Target, an LGFP repeat-containing protein from Rhodococcus: MSVEGAVNSSETYAGLEVFECQFERFALEHPWIGRRTGDLMLAPRGGGLLEFQHATVFALPDGGAHEVHGEILAWYLAHGGPSGTLGYPLSNEKRTPTGHGRYNSFEGGTVGWLPGVGAFLMG

Starting antibody Fv: VH: QVQLVQSGAEVKKPGASVKVSCKAFGYTFTSYYMHWVRQAPGQGLEWVGWILPYSGDTNYAQKFQGRVTMTRDTSISTAYMELSRLRSDDTAVYYCARFAAGSDSSPIWGQGTMVTVSS VL: DIQMTQSPSSVSASVGDRVTIACRASESVFNLLNWYQQRPGKAPQLLIYAADNLESGVPSRFSGSGSGTDFTLTINSLQPEDFATYYCQQLFASPHTFGGGTKLEIK

Modelled complex:
């Protein structure tokens, strides 16, 4: 006898469990982001996000988890976050080559931050 | 509507100080850097410094270090620039400004404050 | 400090002409370069942000190009209201320096 009914109901919770594991691993690898401060949220295109004390971590089901924090995070969320034209982050926050600023790469472009400017769309 | 309104013109003698105010309207004052730029008569634009109203952190151009002080009062959304030990070559229009590097906010310049330093 | 060299310092042109103004940074500022127009007695007004993005309400005869160290403002088919002084400004690093300006005069 088939178990087709049971498979359908477990698939919904399996998606959330995959993100929980992925974000817990990310937090272990990046202890500076602190403790989680909210529930796992589902996001567009089957992605997820989880808030921590010092960053928010985003992932697509088939992508890596990446953190966004500070003024770049505030800018990103004000412009639609994963639902906006940028889509999901493709990198953690990095220093610019000169060390003058910070940035995150996203599917739809790059958001930078500089002293005296704040967060802005680089390209 | 987003706007920066500056205090009125000042006439000062060499050696005095001047304090120019810049009141912000229509946006979250604490969230954006406030810049000061000056322009001597017939001359180009010269960056003086910035303040971040949230923290009070400042950054000054080297030529003004030790003579300029930028402060703010977040309760009235007002930034201040004080320039001390004035010289005749400090005669200029002083602007406060919010710069933009992306599409999400327009730059805003105050109307300018003429500071005249004459003996 | 990043020096911004603007050229020419002045240009005479006629209504309908095409004018280009150059701005060179002493080190890369990426695309973090703004262009301003300033009329006498007025505060500067933004024309172009991030090297090549036209600010809302600015006529399409204005365009910007360049990245890194070399930037150009182009005005196609000059109009009487375009006779003003133009400045570039880098936003990459403090001090956020301006070019020396280009005065555009009617011939």
């Amino acid at each position: 006898m088939s178990v087709e009914g049971a498979v359908n109901s477990s698939e919904t919770y399996a998606g959330l469990e995959v993100f929980e594991c992925q974000f817990e691993r990310f937090a272990l690898e990046h202890p500076w982001i602190g403790r989680r401060t909210g529930d796992l949220m589902l996001a567009p295109r089957g992605g997820g996000l989880l808030e921590f004390q010092h960053a928010t971590v985003f992932a697509l089901p088939d992508g890596g988890a990446h953190e966004v924090h500070g003024e770049i995070l505030a800018w990103y969320l004000a412009h639609g976050g994963p639902s906006g034209t940028l889509g999901y982050p493709l990198s953690n926050e990095k220093r610019t080559p000169t060390g003058h600023g910070r940035y995150n790469s996203f599917e739809g472009g790059t958001v930078g931050w500089l002293p005296g400017v704040g967060a802005f769309l680089m390209g | 509507q987003v706007q920066l309104v500056q205090s009125g013109a000042e006439v000062k003698k060499p050696g005095a100080s001047v304090k120019v105010s810049c009141k912000a309207f229509g946006y979250t004052f604490t969230s954006y850097y406030m810049h000061w730029v000056r322009q001597a008569p017939g001359q180009g634009l010269e960056w003086v410094g910035w303040i971040l109203p949230y923290s009070g952190d400042t950054n000054y151009a080297q030529k003004f270090q030790g003579r300029v002080t930028m402060t703010r009062d977040t309760s009235i959304s007002t930034a201040y620039m004080e320039l001390s030990r004035l010289r005749s070559d400090d005669t200029a229009v002083y602007y406060c400004a919010r710069f933009a590097a992306g599409s999400d906010s327009s730059p805003i310049w105050g109307q300018g404050t003429m500071v005249t330093v004459s003996s | 400090d990043i020096q911004m060299t603007q050229s020419p310092s002045s240009v005479s042109a006629s209504v309908g002409d095409r004018v280009t103004i150059a701005c060179r940074a002493s080190e890369s500022v990426f695309n973090l370069l703004n262009w301003y127009q300033q009329r006498p007695g007025k505060a500067p007004q933004l024309l172009i942000y991030a090297a090549d993005n036209l600010e809302s309400g600015v006529p399409s005869r204005f365009s910007g190009s360049g990245s890194g160290t070399d930037f150009t403002l182009t005005i196609n088919s000059l109009q009487p209201e375009d006779f003003a002084t133009y400045y570039c400004q880098q936003l990459f690093a403090s001090p956020h320096t301006f070019g020396g300006g280009t005065k555009l005069e009617i011939k």

The antibody sat against two target strands, which carried the hydrophobic Leu114, Val117, Phe120 and Met122 and were linked by a turn at Pro115 and Gly116. It also reached a loop bearing Thr98 and His100 and a helix bearing Trp75. All structures and binding outcomes described here were computed, not measured.

Numbering runs sequentially along each chain and follows no antibody scheme. Antibody residues are labelled heavy-chain or light-chain, and unlabelled residues belong to the target. Each mutant was built from and compared with the baseline, meaning the best design up to that point.

## Mutant 1: light-chain L32F/F92I

With light-chain L32F/F92I, predicted binding improved over the starting design. In CDR-L1, leucine had touched only Phe120, whereas phenylalanine lay against both Phe120 and Leu114. In CDR-L3, isoleucine kept the old phenylalanine's contact with His100 and exchanged Thr98 for Leu114. Better burial of Leu114 may explain the gain, though neither replacement could be credited alone. Both were carried forward.

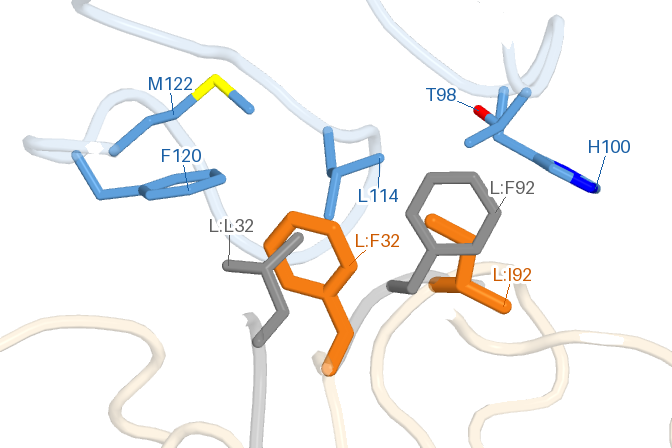
Light-chain L32F/F92I, with old side chains in gray, new ones in orange, and target Thr98, His100, Leu114, Phe120 and Met122 in blue. Only one of the repeated predictions is pictured each time, with dashes for its possible hydrogen bonds; the text counts only contacts that most of the models share.

## Mutant 2: light-chain H96W

Light-chain H96W, assessed against the target, showed a large loss in predicted affinity. The CDR-L3 histidine had formed a hydrogen bond to the backbone of Pro115. The mutant could not be placed reliably, so its contacts were unknown, but tryptophan may simply have been too bulky beside the turn. Histidine stayed.

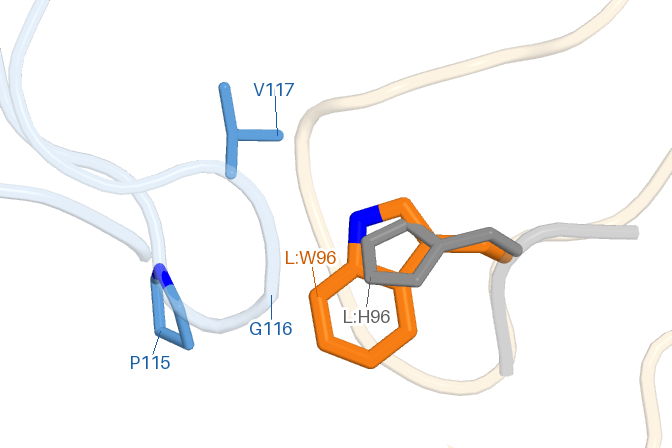
Light-chain H96W beside target Pro115, Gly116 and Val117.

## Mutant 3: light-chain I92F/S94D

In the light-chain I92F/S94D mutant, modelled recognition of the target was poorer. Within CDR-L3, isoleucine had rested on His100 and Leu114, while serine had only grazed Pro115. No trustworthy structure emerged, and the effect of the larger ring could not be separated from that of the new negative charge. Neither replacement was kept.

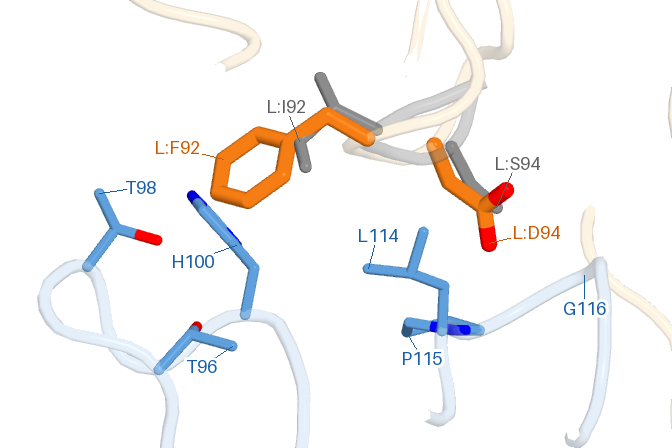
Light-chain I92F/S94D near target Thr98, His100, Leu114 and Pro115.

## Mutant 4: light-chain H96M

Light-chain H96M seemed neutral for predicted binding. Methionine gave up histidine's hydrogen bond to the Pro115 backbone and lay against Gly116 instead, while light-chain Ile92 lost touch with Leu114. The hydrogen bond therefore appeared replaceable. Tolerance of a flexible side chain also suggested that tryptophan's difficulty had been its size or rigidity. The baseline was unchanged.

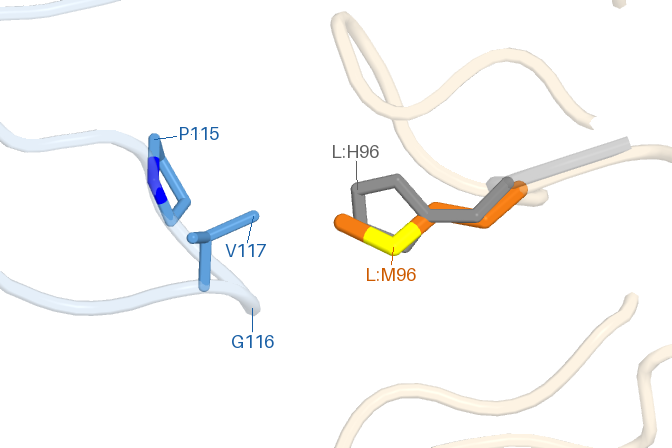
Light-chain H96M beside target Pro115, Gly116 and Val117.

## Mutant 5: light-chain S94T

Light-chain S94T was estimated to leave binding about the same. Serine had just brushed Pro115, and threonine made no lasting contact with the target. Elsewhere, heavy-chain Ala101 picked up Val117, with no evident benefit. A small, neutral hydroxyl side chain of either kind seemed acceptable at this edge of the interface, and serine was retained.

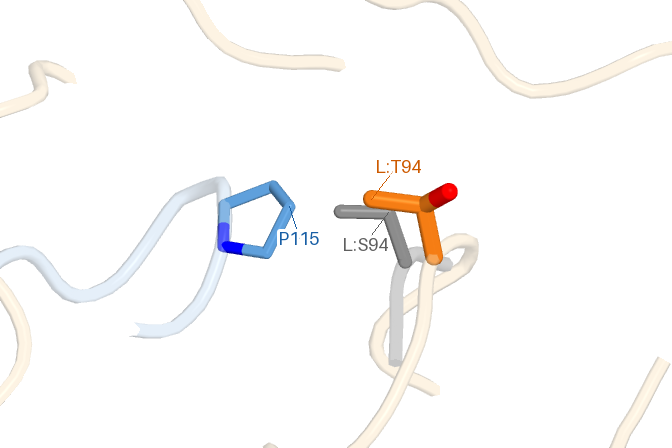
Light-chain S94T near target Pro115.

## Mutant 6: heavy-chain A101L

Heavy-chain A101L yielded a binder predicted to grip the target more firmly than the baseline. Alanine in CDR-H3 had reached only Phe120, but leucine spanned Val117 and Phe120. Light-chain Phe32 also gained Met122, while light-chain Ile92 lost Leu114. The longer aliphatic side chain probably covered more of the strands' hydrophobic face, shielding it from water. This mutant became the baseline.

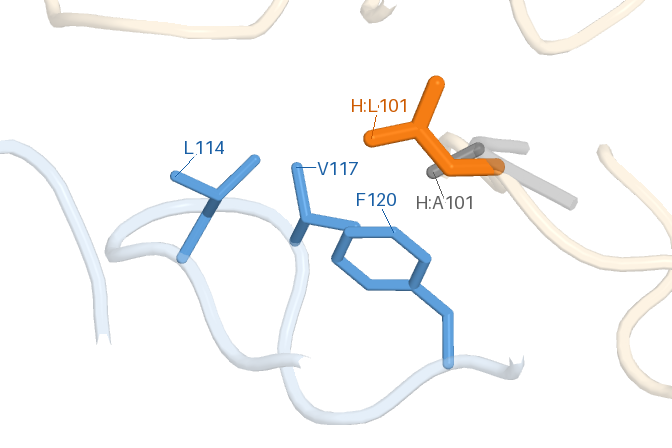
Heavy-chain A101L with target Leu114, Val117 and Phe120.

## Mutant 7: heavy-chain L101T/light-chain I92F

With heavy-chain L101T/light-chain I92F, computed binding deteriorated. The shorter, more polar threonine held Val117 but lost Phe120, while phenylalanine added Thr98 and Leu114 to the existing His100 contact.

Heavy-chain Tyr33 gained a hydrogen bond to Glu71 and heavy-chain Trp50 met Pro115, but heavy-chain Asp104 let go of Trp75 and light-chain Phe32 of Met122. The losses around these large hydrophobic residues may have outweighed the gains, although the blame could not be assigned to one replacement. Both were dropped.

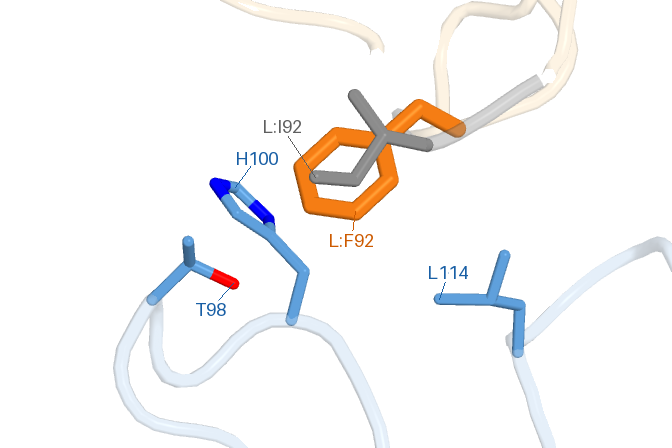
The light-chain I92F replacement with target Thr98, His100 and Leu114.

## Mutant 8: light-chain A93P

Light-chain A93P brought a steep fall in predicted affinity. Alanine had sat against His100, and no dependable arrangement was found for the mutant. Proline restricts the backbone and removes its amide hydrogen, so it may have distorted CDR-L3, where neighbouring residues also met the target. Alanine remained.

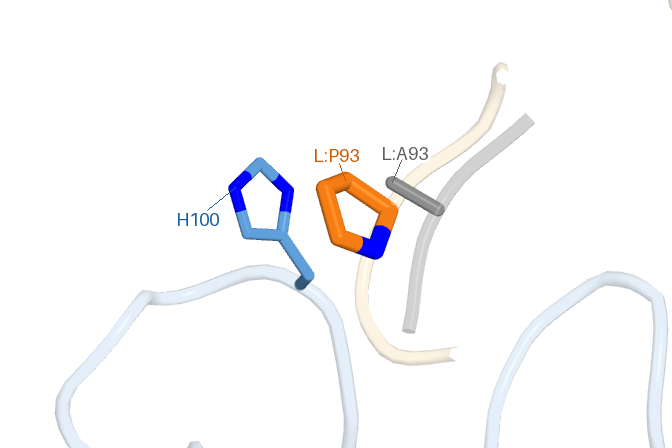
Light-chain A93P beside target His100.

## Mutant 9: light-chain S94D

In the light-chain S94D mutant, recognition was predicted to be poorer. Serine had no stable contact in this baseline, and aspartate only skimmed Pro115. Heavy-chain Tyr33 traded its Pro115 contact for a hydrogen bond to Glu71, and light-chain His96 gained one to the Pro115 backbone. These shifts did not explain the decline. Since threonine had been tolerated, the charge was a plausible cause, and it may also have contributed in mutant 3. Serine was kept.

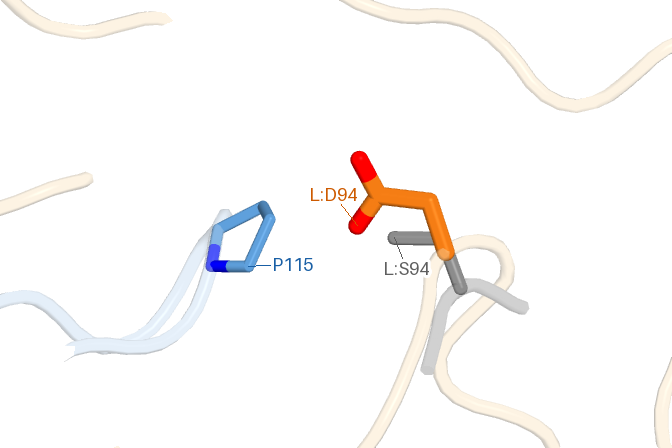
Light-chain S94D near target Pro115.

## Mutant 10: light-chain F32L/L91I

Light-chain F32L/L91I appeared to hurt modelled binding badly. The CDR-L1 phenylalanine had covered Leu114, Phe120 and Met122, of which leucine retained only Phe120. In CDR-L3, isoleucine touched Val117 just as leucine had. The contacts pointed to the missing aromatic ring, but a cost from isoleucine's different branching could not be excluded. The baseline stood.

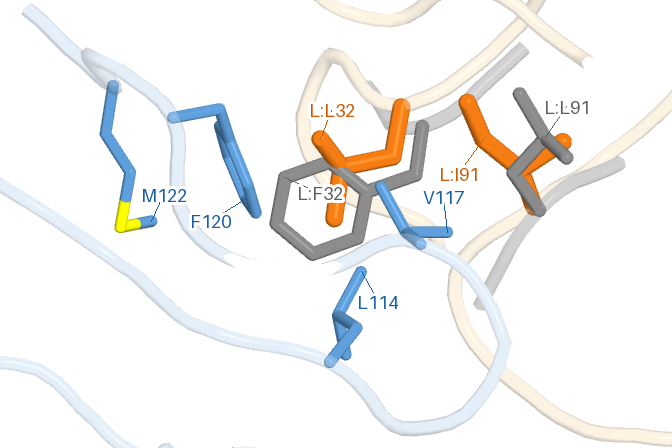
Light-chain F32L/L91I with target Leu114, Val117, Phe120 and Met122.

## Mutant 11: light-chain F30E

Light-chain F30E was estimated to boost binding greatly. This CDR-L1 phenylalanine had made only glancing contact with Met122. Glutamate lay along Thr96, Pro97 and Thr98, forming hydrogen bonds to both threonine side chains and to the Thr98 backbone. A carboxylate accepts hydrogen bonds from hydroxyls and backbone amides, which probably made it a good match for this polar loop.

Elsewhere, heavy-chain Asp104 gained contacts with Phe120 and Leu121 and a hydrogen bond to the Leu121 backbone, while heavy-chain Tyr33 lost Pro115. Part of the benefit may thus have been indirect. The replacement joined the baseline.

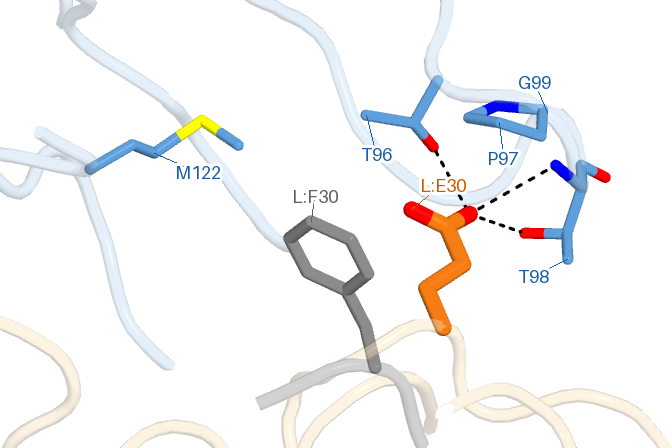
Light-chain F30E with target Thr96, Pro97, Thr98, Gly99 and Met122.

## Mutant 12: light-chain E30V

Light-chain E30V gave a binder expected to hold the target far less firmly. Valine, short and nonpolar, scarcely reached Thr98 and made none of glutamate's hydrogen bonds. Heavy-chain Asp104 also lost its hold on Phe120 and Leu121. New contacts of heavy-chain Tyr33 with Pro115 and light-chain Ala93 with His100 evidently did not compensate. The result supported the idea that the loop favored a polar partner with enough reach, and glutamate stayed.

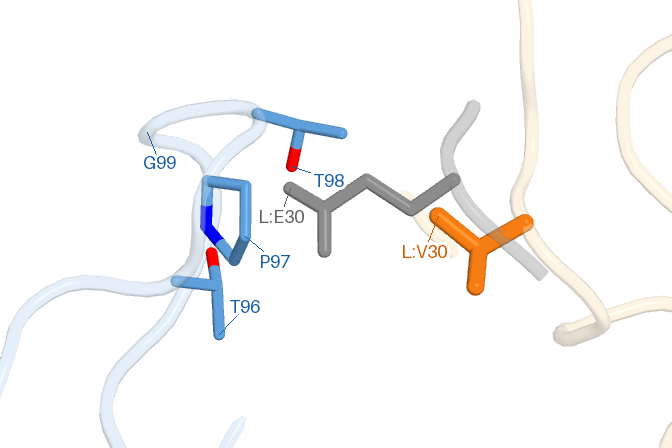
Light-chain E30V beside target Thr96, Pro97, Thr98 and Gly99.

## Mutant 13: heavy-chain D104L/light-chain I92F

With heavy-chain D104L/light-chain I92F, predicted binding deteriorated sharply. The CDR-H3 aspartate had hydrogen-bonded to Trp75 and the Leu121 backbone, and had also touched Phe120. Leucine rested on Trp75 and His79 with neither bond. Phenylalanine met Thr98 and His100 as isoleucine had, yet light-chain Glu30 lost its hydrogen bonds to Thr96 and the Thr98 backbone. Weakened polar anchoring in both chains was a likely cause, though each replacement's share was unresolved. Neither was adopted.

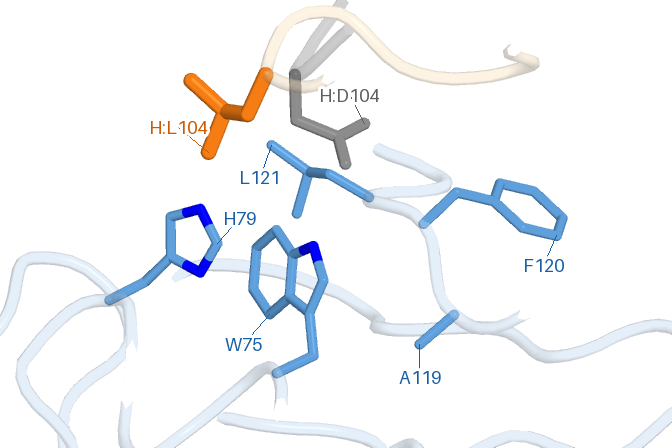
The heavy-chain D104L replacement with target Trp75, His79, Phe120 and Leu121.

## Mutant 14: heavy-chain Y33Q

Heavy-chain Y33Q showed a major loss of computed affinity. The CDR-H1 tyrosine had lain across Gly116, Val117 and Gly118, where the glycines left the backbone open to a flat ring. Flexible, polar glutamine presumably could not supply the same surface, although the mutant's position was too uncertain to confirm this. Tyrosine was retained.

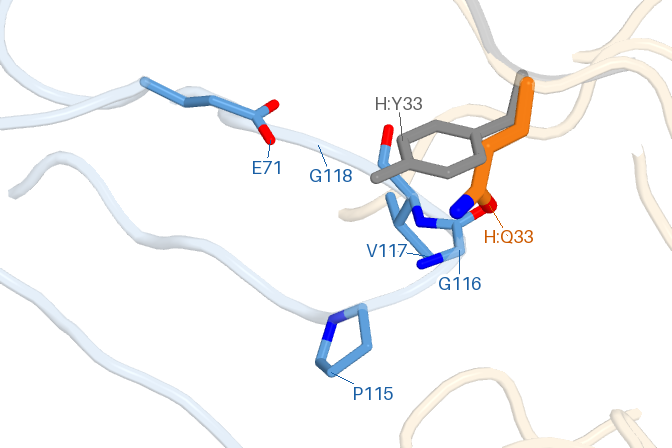
Heavy-chain Y33Q, laid onto the baseline's pose, with target Glu71, Pro115, Gly116, Val117 and Gly118.

## Mutant 15: heavy-chain L101Y

In the heavy-chain L101Y mutant, modelled recognition was much poorer. Tyrosine kept leucine's contact with Phe120 but lost Val117, and heavy-chain Asp104 came away from Phe120 and Leu121, giving up its backbone hydrogen bond. The long, rigid side chain may have displaced CDR-H3. Of the residues tried here, only leucine had bridged Val117 and Phe120 in every baseline that carried it, which suggested that shape mattered more than sheer size. Leucine remained.

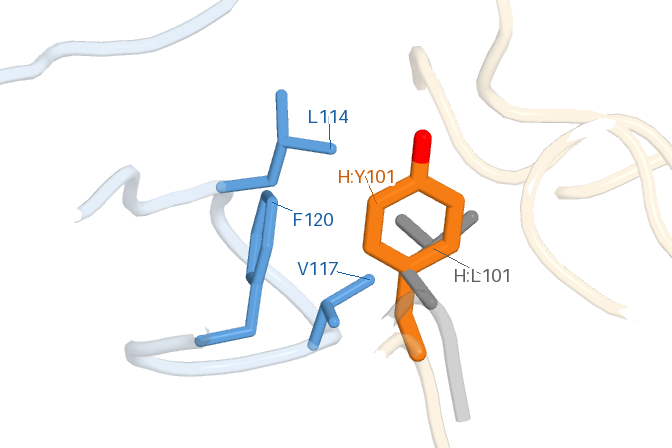
Heavy-chain L101Y with target Leu114, Val117 and Phe120.

## Mutant 16: light-chain F32Y

Light-chain F32Y seemed to harm predicted binding severely. Tyrosine still met Leu114 and Phe120 but no longer Met122, a modest change for so large an effect. Its added hydroxyl may have crowded the hydrophobic patch or been buried without a hydrogen-bond partner. Phenylalanine was kept.

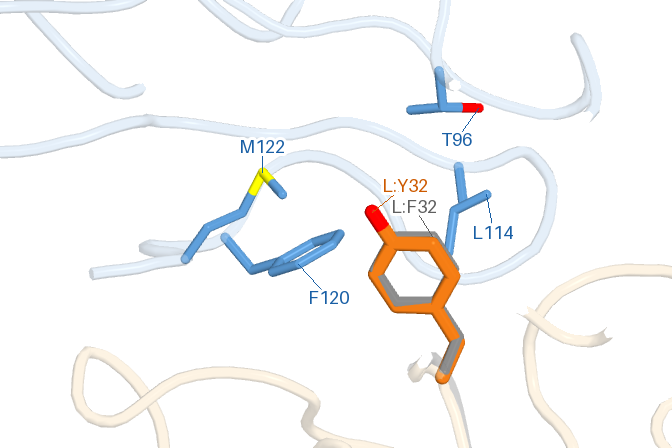
Light-chain F32Y with target Thr96, Leu114, Phe120 and Met122.

## The final design

The best design overall was mutant 11, which carried heavy-chain A101L and light-chain F30E/L32F/F92I. It was predicted to bind far better than the starting antibody, and its interface was modelled with confidence.

Final sequence: VH: QVQLVQSGAEVKKPGASVKVSCKAFGYTFTSYYMHWVRQAPGQGLEWVGWILPYSGDTNYAQKFQGRVTMTRDTSISTAYMELSRLRSDDTAVYYCARFALGSDSSPIWGQGTMVTVSS VL: DIQMTQSPSSVSASVGDRVTIACRASESVENFLNWYQQRPGKAPQLLIYAADNLESGVPSRFSGSGSGTDFTLTINSLQPEDFATYYCQQLIASPHTFGGGTKLEIK

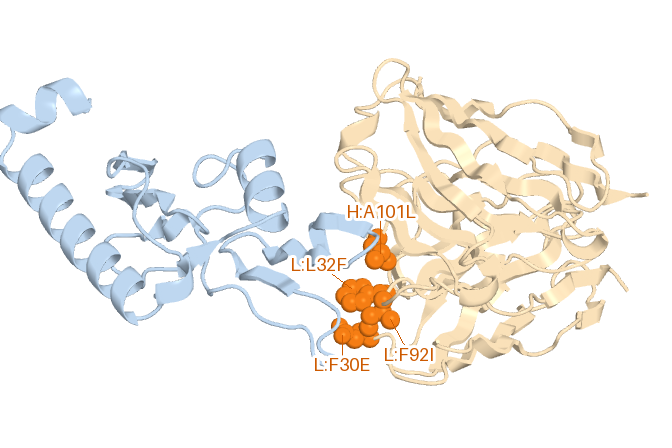
The final complex, with the target in pale blue, the antibody in pale orange and the side chains that differ from the start as orange spheres.

## What the target wanted from a binder

The predictions favored closely fitted hydrophobic side chains over the strands: light-chain Phe32 across Leu114, Phe120 and Met122, and heavy-chain Leu101 bridging Val117 and Phe120. They also favored the flat ring of heavy-chain Tyr33 over Gly116 to Gly118. Heavy-chain His35 and Trp50 met Gly116 but were never varied. Light-chain Leu91, on Val117, and light-chain Ile92, on Thr98 and His100, were never varied alone, so their preferences remained less certain.

Around that core, the predictions favored hydrogen-bond acceptors. The clearest was light-chain Glu30, reaching Thr96 and Thr98. Heavy-chain Asp104 probably served a similar role at Trp75 and the Leu121 backbone.

The predictions argued against tyrosine at light-chain 32 or heavy-chain 101, hydrophobic residues at light-chain 30, and glutamine in place of the ring at heavy-chain 33. In light-chain CDR-L3, they tolerated threonine at 94 and methionine at 96, but disfavored proline at 93, aspartate at 94 and tryptophan at 96.